# Editing a Minibinder Against a Pseudomonas LysR-Family Regulator

The target was a regulatory helix-turn-helix protein of the LysR family from Pseudomonas.

Target sequence: MGAEAALLRESLLSELDLNLLLTFAVLYRECSVSKAARCLRLGQPAVSNALARLRLYFNDPLFKRGYRRMNPTAKATRIAEAIFPALQGVQEALRCAGSTCAPQR

Starting binder: SELEELKRYLRREVERLVREYPDNLDAADILAFQLLNDMLDALEEKLKRAGVPEEDRERFLRQVDEELKEIVEEVIEEARRELRRRNQ

In silico complex, binder last:
């Protein structure tokens, strides 16, 4: 149950701003800097800078220019396959932690 | 022409992005291509309201894309060459 949660590798996790993973996930879903910026309530420059930082970290373009959209690379798709379930797990944990079975008012 | 005006506008904006992000040309490149894609989306909406059939809209938008992306590539590549030259 909690064995994997007890074995966090802080050095690996601290090398990447975890908010960049959210930005990556939204970029992957939207395939557009402007749409991702709106979803995240950020300016396009902030999203562009985030993508540039993600490119350095993963040593991959992650998204290439395409006609009227961005096209994910094969590596971006593999990252998304790992990241989306992880983010969904965090989201579920936060929702459950915020809910209580306290007596009704 | 309308296409030549779009080309001039895009060139000015990409040159501005390069000046604004001199140490992060990857960010400038990302923003430049997003601007191009946003311009294509706006053009499609204009063509839709004018009643242009989808096949004709797609053909025209792809032609515009091909011509405009060369401007982005040219401006960004020149900026990358200049940065490499200054770092030698």
């Amino acid at each position: 149950m909690g064995a994997e949660a007890a074995l966090l590798r802080e050095s690996l996790l601290s090398e990447l701003d975890l908010n960049l993973l959210l930005t990556f996930a939204v970029l992957y879903r939207e395939c557009s800097v402007s749409k991702a910026a709106r979803c995240l309530r950020l300016g396009q420059p902030a999203v562009s800078n985030a993508l540039a930082r993600l490119r350095l970290y993963f040593n991959d373009p992650l998204f290439k220019r395409g006609y009227r959209r961005m096209n994910p690379t094969a590596k971006a798709t593999r990252i998304a396959e790992a990241i989306f379930p992880a983010l969904q797990g965090v989201q579920e944990a936060l929702r459950c932690a915020g809910s209580t079975c306290a007596p009704q008012r | 022409s309308e296409l030549e005006e779009l080309k001039r506008y895009l060139r000015r904006e990409v040159e501005r992005l390069v000046r604004e992000y001199p140490d992060n040309l990857d960010a400038a490149d990302i923003l430049a291509f997003q601007l191009l894609n946003d311009m294509l989306d706006a053009l499609e909406e204009k063509l839709k309201r004018a009643g242009v059939p989808e096949e004709d809209r797609e053909r025209f938008l792809r032609q515009v894309d091909e011509e405009l992306k060369e401007i982005v590539e040219e401006v960004i590549e020149e900026a990358r060459r200049e940065l490499r030259r200054r770092n030698q």

Every structure and binding outcome below was computed, and none was measured.

## 1. D29->E

D29, on the binder's second helix, had no steady contact with the target. With glutamate there, the variant scored above the starting design and became the incumbent.

E29 made no lasting contact either. Elsewhere, target R65 lost its salt bridge to binder E73 but gained packing from binder L36, a hydrogen bond from N37 and a salt bridge from D65. This rearrangement may have helped, although the contacts did not show how the edit caused it.

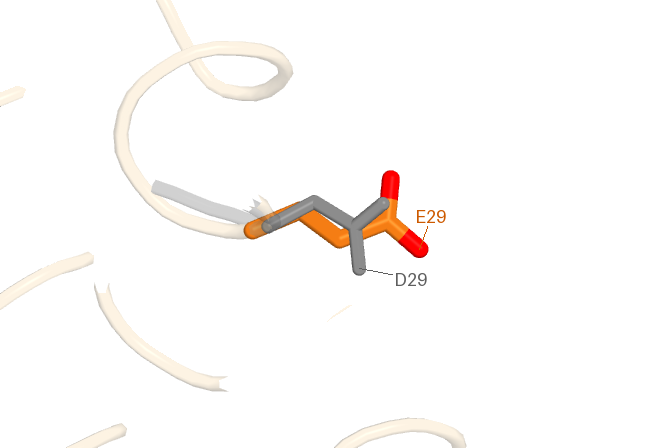
D29->E, with the old side chain gray and the new one orange; target residues are blue in close-ups, but none is near enough to appear here. Dashes in these pictures mark polar contacts in a single prediction; some don't hold up in repeat predictions, and the text doesn't count them.

## 2. F33->Y

Binder F33, also on helix 2, packed against R65 on a target strand. The tyrosine variant scored level with the incumbent and was not kept. Y33 made the same contact, so its hydroxyl apparently added little.

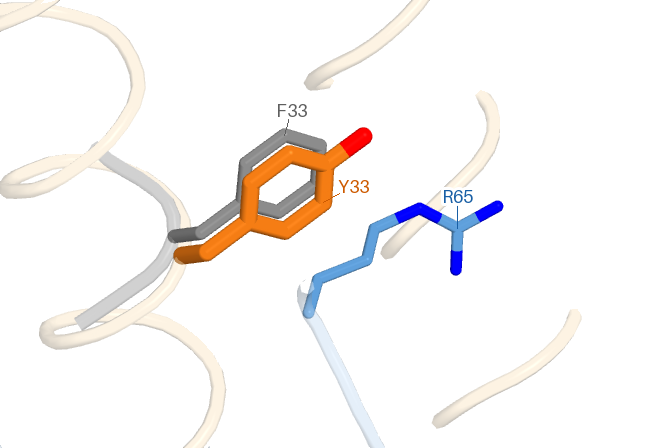
F33->Y beside target R65.

## 3. I30->A/D41->M

Binder I30 rested on S48, L51 and R55 of a target helix, while D41 formed a salt bridge with R68 in a target loop. This variant was far inferior by the score.

No reliable bound structure emerged. Losing either the nonpolar bulk or the charge pair could have been responsible.

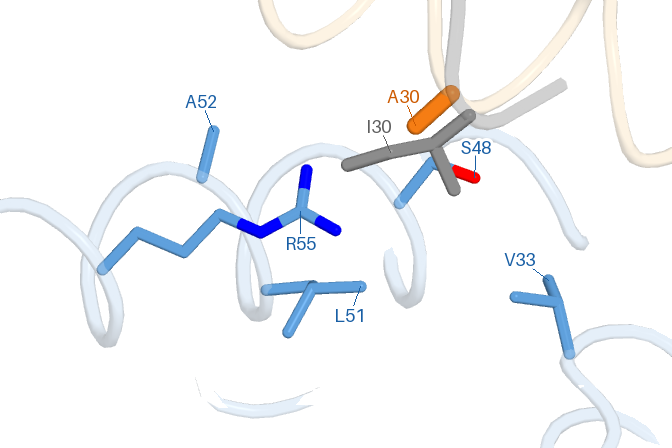
I30->A among target V33, S48, L51, A52 and R55.

## 4. D38->K

D38 of the binder's second helix hydrogen-bonded to target S34. Lysine put the variant far below the incumbent.

K38 found no steady partner. Binder Q34 also lost its packing on target S34 and its bond to the V33 backbone, and binder A27 lost its backbone bond to target S48. A long, positive side chain probably could not replace a short hydrogen-bond acceptor here.

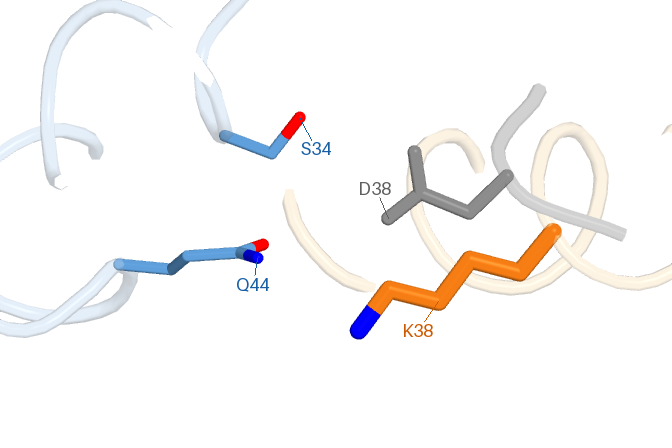
D38->K near target S34 and Q44.

## 5. Y21->V/D26->T/F33->L

Binder loop residue Y21 only grazed target P45, D26 just brushed target A52, and F33 lay against target R65. The variant was superior by the score, and all three edits were carried forward.

V21 had no steady contact, T26 packed on A52, and L33 still met R65. Binder Q34 gained packing and a hydrogen bond with target S32, and N37 packed on R65, although A27 lost its backbone bond to target S48. Threonine's methyl group plausibly suited alanine better than a carboxylate did, but no edit could be credited individually.

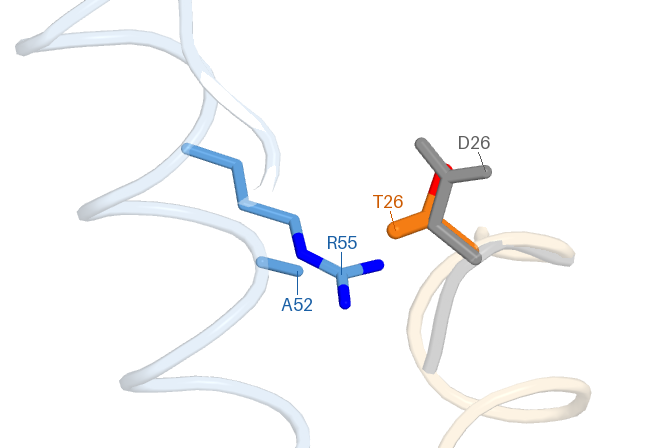
D26->T beside target A52 and R55.

## 6. Q34->E/N37->Y

Binder Q34 packed along target S32, V33 and S34, hydrogen-bonding to both serines and the V33 backbone. Binder N37 packed on target R65 and R68 and bonded to R65 and the backbone of G66, R68 and R69. The score fell far below the incumbent's.

E34 held V33 and S34 but lost S32. Y37 lay against the arginines, keeping only the backbone bond to R69. Binder D38 lost its bond to target S34, and binder K69 came close to the like-charged target R65. Disruption of the amides' hydrogen-bond networks was a likely cause.

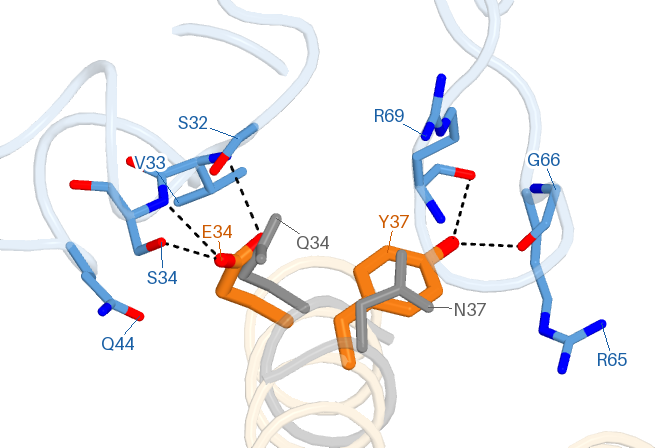
Q34->E/N37->Y with target S32, V33, S34, Q44, R65, G66 and R69.

## 7. L36->D

Binder L36, on helix 2, packed against target R65. The aspartate variant was inferior by a wide margin in the score.

D36 did form a salt bridge with R65, but binder N37 lost its hydrogen bond to that arginine, and Q34 let go of target S32. Arginine has a hydrocarbon stem as well as a charged tip, and leucine's packing was apparently worth more than another charge pair.

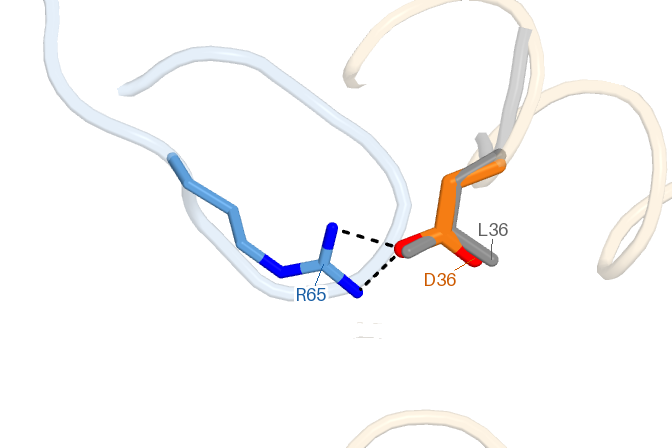
L36->D beside target R65.

## 8. E29->D/E44->D

Binder E29 had no steady target contact, while E44 packed on target R68 without a salt bridge. Shortening both gave a variant that scored above the incumbent and replaced it.

D29, the starting residue restored, still had no partner. D44 kept the packing and added a salt bridge to R68. The shorter side chain may have placed its charge better, though neither edit was tested alone on this incumbent.

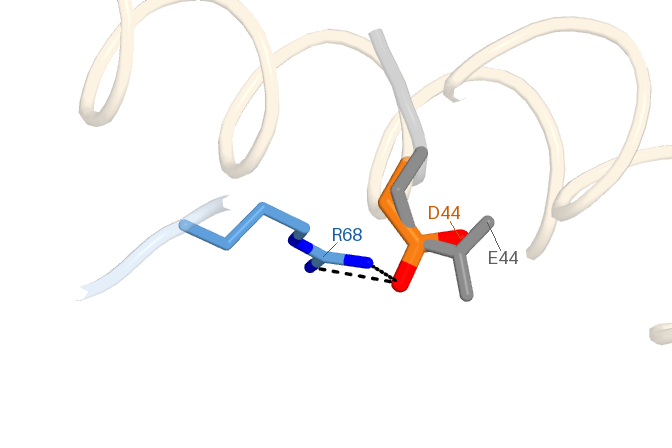
E44->D beside target R68.

## 9. N37->D/E58->Y

Binder N37 bonded to target R65 and the nearby backbone, while E58, on the binder's third helix, packed on and hydrogen-bonded to target Y67. The pair scored far below the incumbent.

D37 formed a salt bridge with R65 and still packed on R68, but lost the backbone bonds. Y58 touched Y67 without a hydrogen bond. Binder Q34 and D38 also lost their bonds to target S32 and S34, respectively. Asparagine both donates and accepts hydrogen bonds, whereas charged aspartate only accepts, which may explain part of the loss.

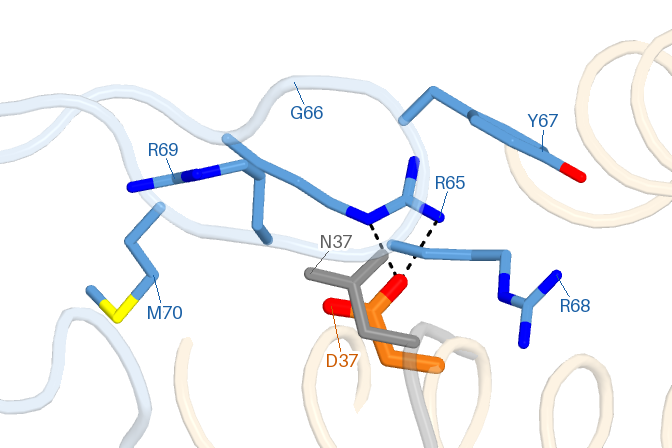
N37->D with target R65, G66, Y67, R68, R69 and M70.

## 10. L33->A/L40->H

Binder L33 packed on target R65, and L40 on the target loop residues Y67 and R68. By the score, the variant was greatly inferior.

The prediction settled on no dependable binding arrangement. Alanine removed bulk and histidine introduced a polar ring, and either might have undermined the nonpolar packing.

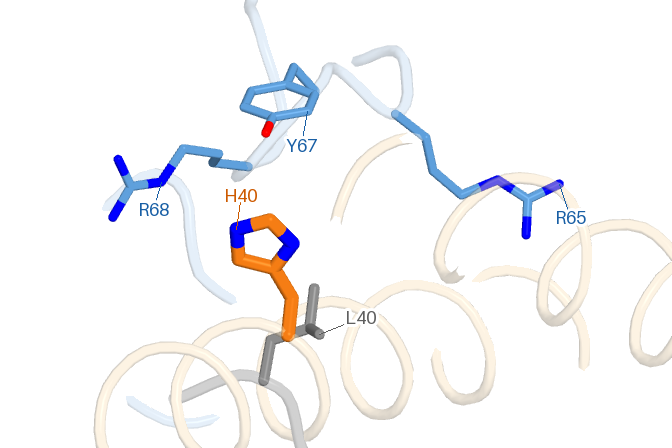
L40->H near target R65, Y67 and R68.

## 11. L40->N/D41->L/L61->Y

Binder L40 rested on target Y67 and R68, D41 paired with R68, and L61 on helix 3 packed on Y67. Together the edits scored far below the incumbent.

The complex could not be modelled with confidence. All three positions met the same target loop, suggesting that it was sensitive to changes in polarity or size.

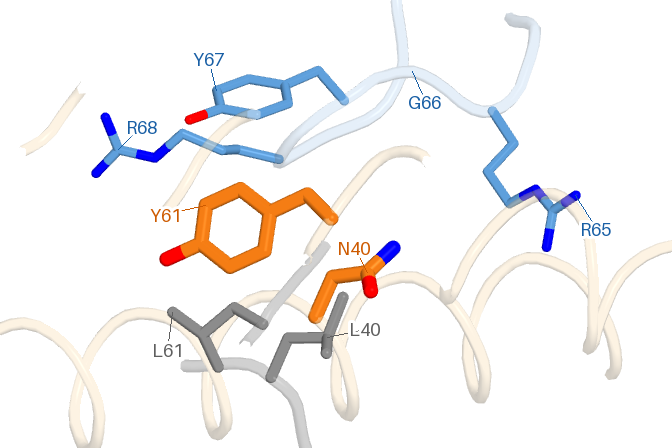
L40->N and L61->Y around target R65, G66, Y67 and R68.

## 12. N24->Q

N24, in the binder loop before helix 2, hydrogen-bonded to N49 on a target helix. Glutamine scored below the incumbent.

Q24 made only glancing contact with N49, and binder N37 lost its bond to the target G66 backbone. The extra methylene probably carried the amide out of position.

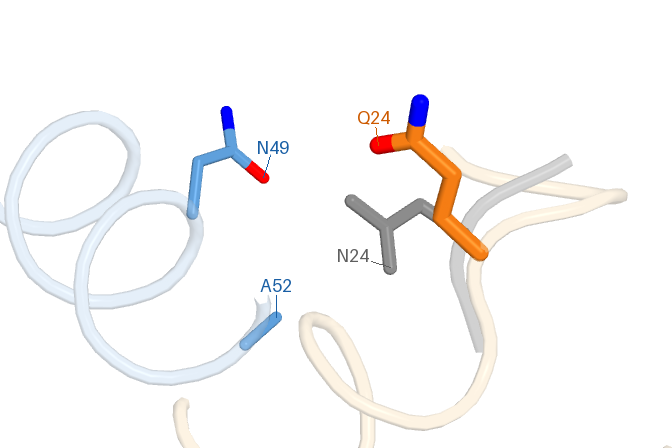
N24->Q near target N49 and A52.

## 13. I30->L/N37->E

Binder I30 packed on target S48, L51, A52 and R55, while N37 bonded to target R65 and the backbone of G66, R68 and R69. The resulting variant was much inferior by the score.

No trustworthy placement of the binder was found. Leucine branches differently and glutamate lacks an amide donor, but their effects could not be separated.

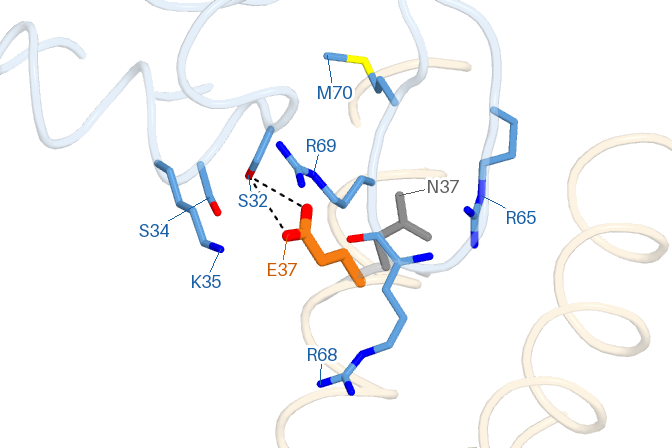
N37->E with target S32, S34, K35, R65, R68, R69 and M70.

## 14. L33->I

Binder L33 lay against target R65. Its isomer left the variant below the incumbent in score.

I33 still touched R65, but binder N37 lost its packing on R65 and its bond to the target G66 backbone. Since leucine, phenylalanine and tyrosine had all been tolerated, branching next to the backbone may have been the problem.

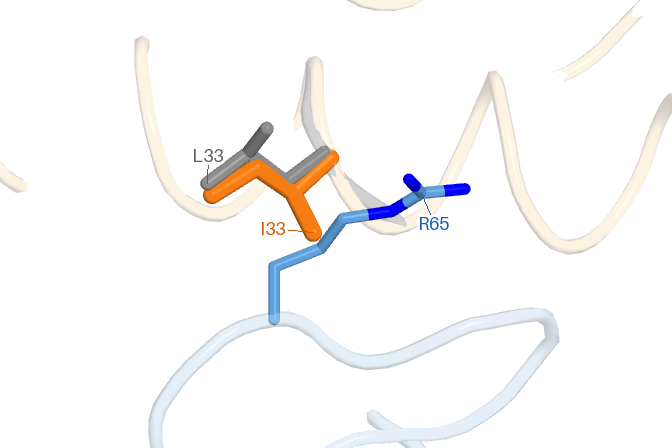
L33->I beside target R65.

## 15. L36->I

Binder L36 also packed on target R65. The isoleucine variant was inferior by the score.

I36 kept that contact, so the contacts did not explain the drop. Taken with the aspartate result, it suggested that leucine's shape mattered as well as its nonpolar character.

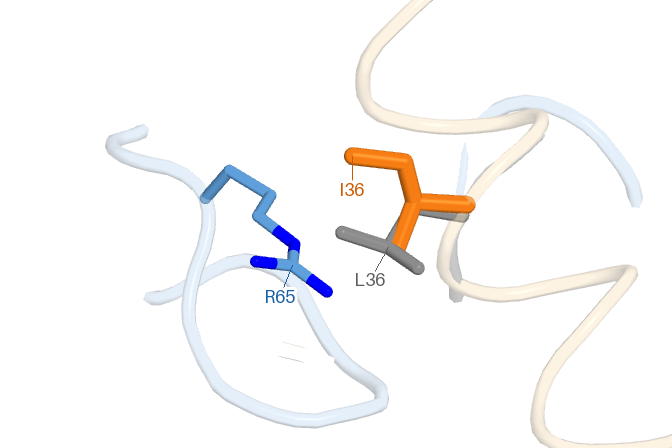
L36->I beside target R65.

## 16. N37->Y

Binder N37 touched target R65 and R68 and bonded to R65 and the backbone of G66, R68 and R69. Tyrosine alone scored below the incumbent.

Y37 packed on target R68, R69 and M70 and kept backbone bonds to G66 and R69, but lost R65 and the R68 backbone bond. Binder L33 reached target M70 and E58 paired with target R68, while L36 lost R65 and Q34 lost target S32. The ring probably fitted less well than the small amide. The larger drop in variant 6 hinted at an added cost from Q34->E, though the incumbents differed.

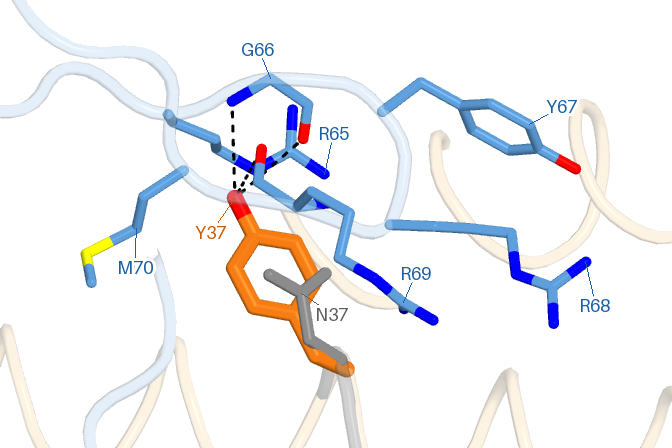
N37->Y with target R65, G66, Y67, R68, R69 and M70.

## The final design

Variant 8 was the best overall. It scored far above the starting design, had a confidently predicted interface, and carried the net edits Y21->V/D26->T/F33->L/E44->D.

Final binder: SELEELKRYLRREVERLVREVPDNLTAADILALQLLNDMLDALDEKLKRAGVPEEDRERFLRQVDEELKEIVEEVIEEARRELRRRNQ

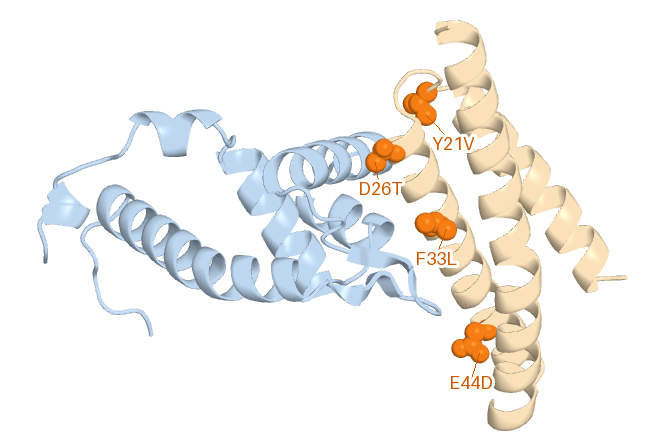
The final complex, with the target pale blue, the binder pale orange and side chains that differ from the start as orange spheres.

## What the target wanted

The predictions favored a binder whose second helix carried most of the interface. Nonpolar I30 and L31, with T26 and A27, covered the target helix from Q44 to R55. Short polar groups supplied hydrogen bonds: binder N24 to target N49, binder Q34 and D38 around target S34, and binder N37 to target R65 and the neighboring backbone.

Around target R65, the favored design placed leucines at binder positions 33 and 36. Target Y67 was met by binder L40 and by E58, L61, R62 and D65 of helix 3, and target R68 by the acidic D41 and D44. Several of these positions were changed only in combination or never, so their individual needs remained uncertain.

The predictions argued against isoleucine at binder position 33 or 36, aspartate at 36, lysine at 38, a longer amide at 24, and replacing N37. Although the target was rich in arginine here, new salt bridges did not improve predicted binding in variants that gave up leucine packing or backbone hydrogen bonds.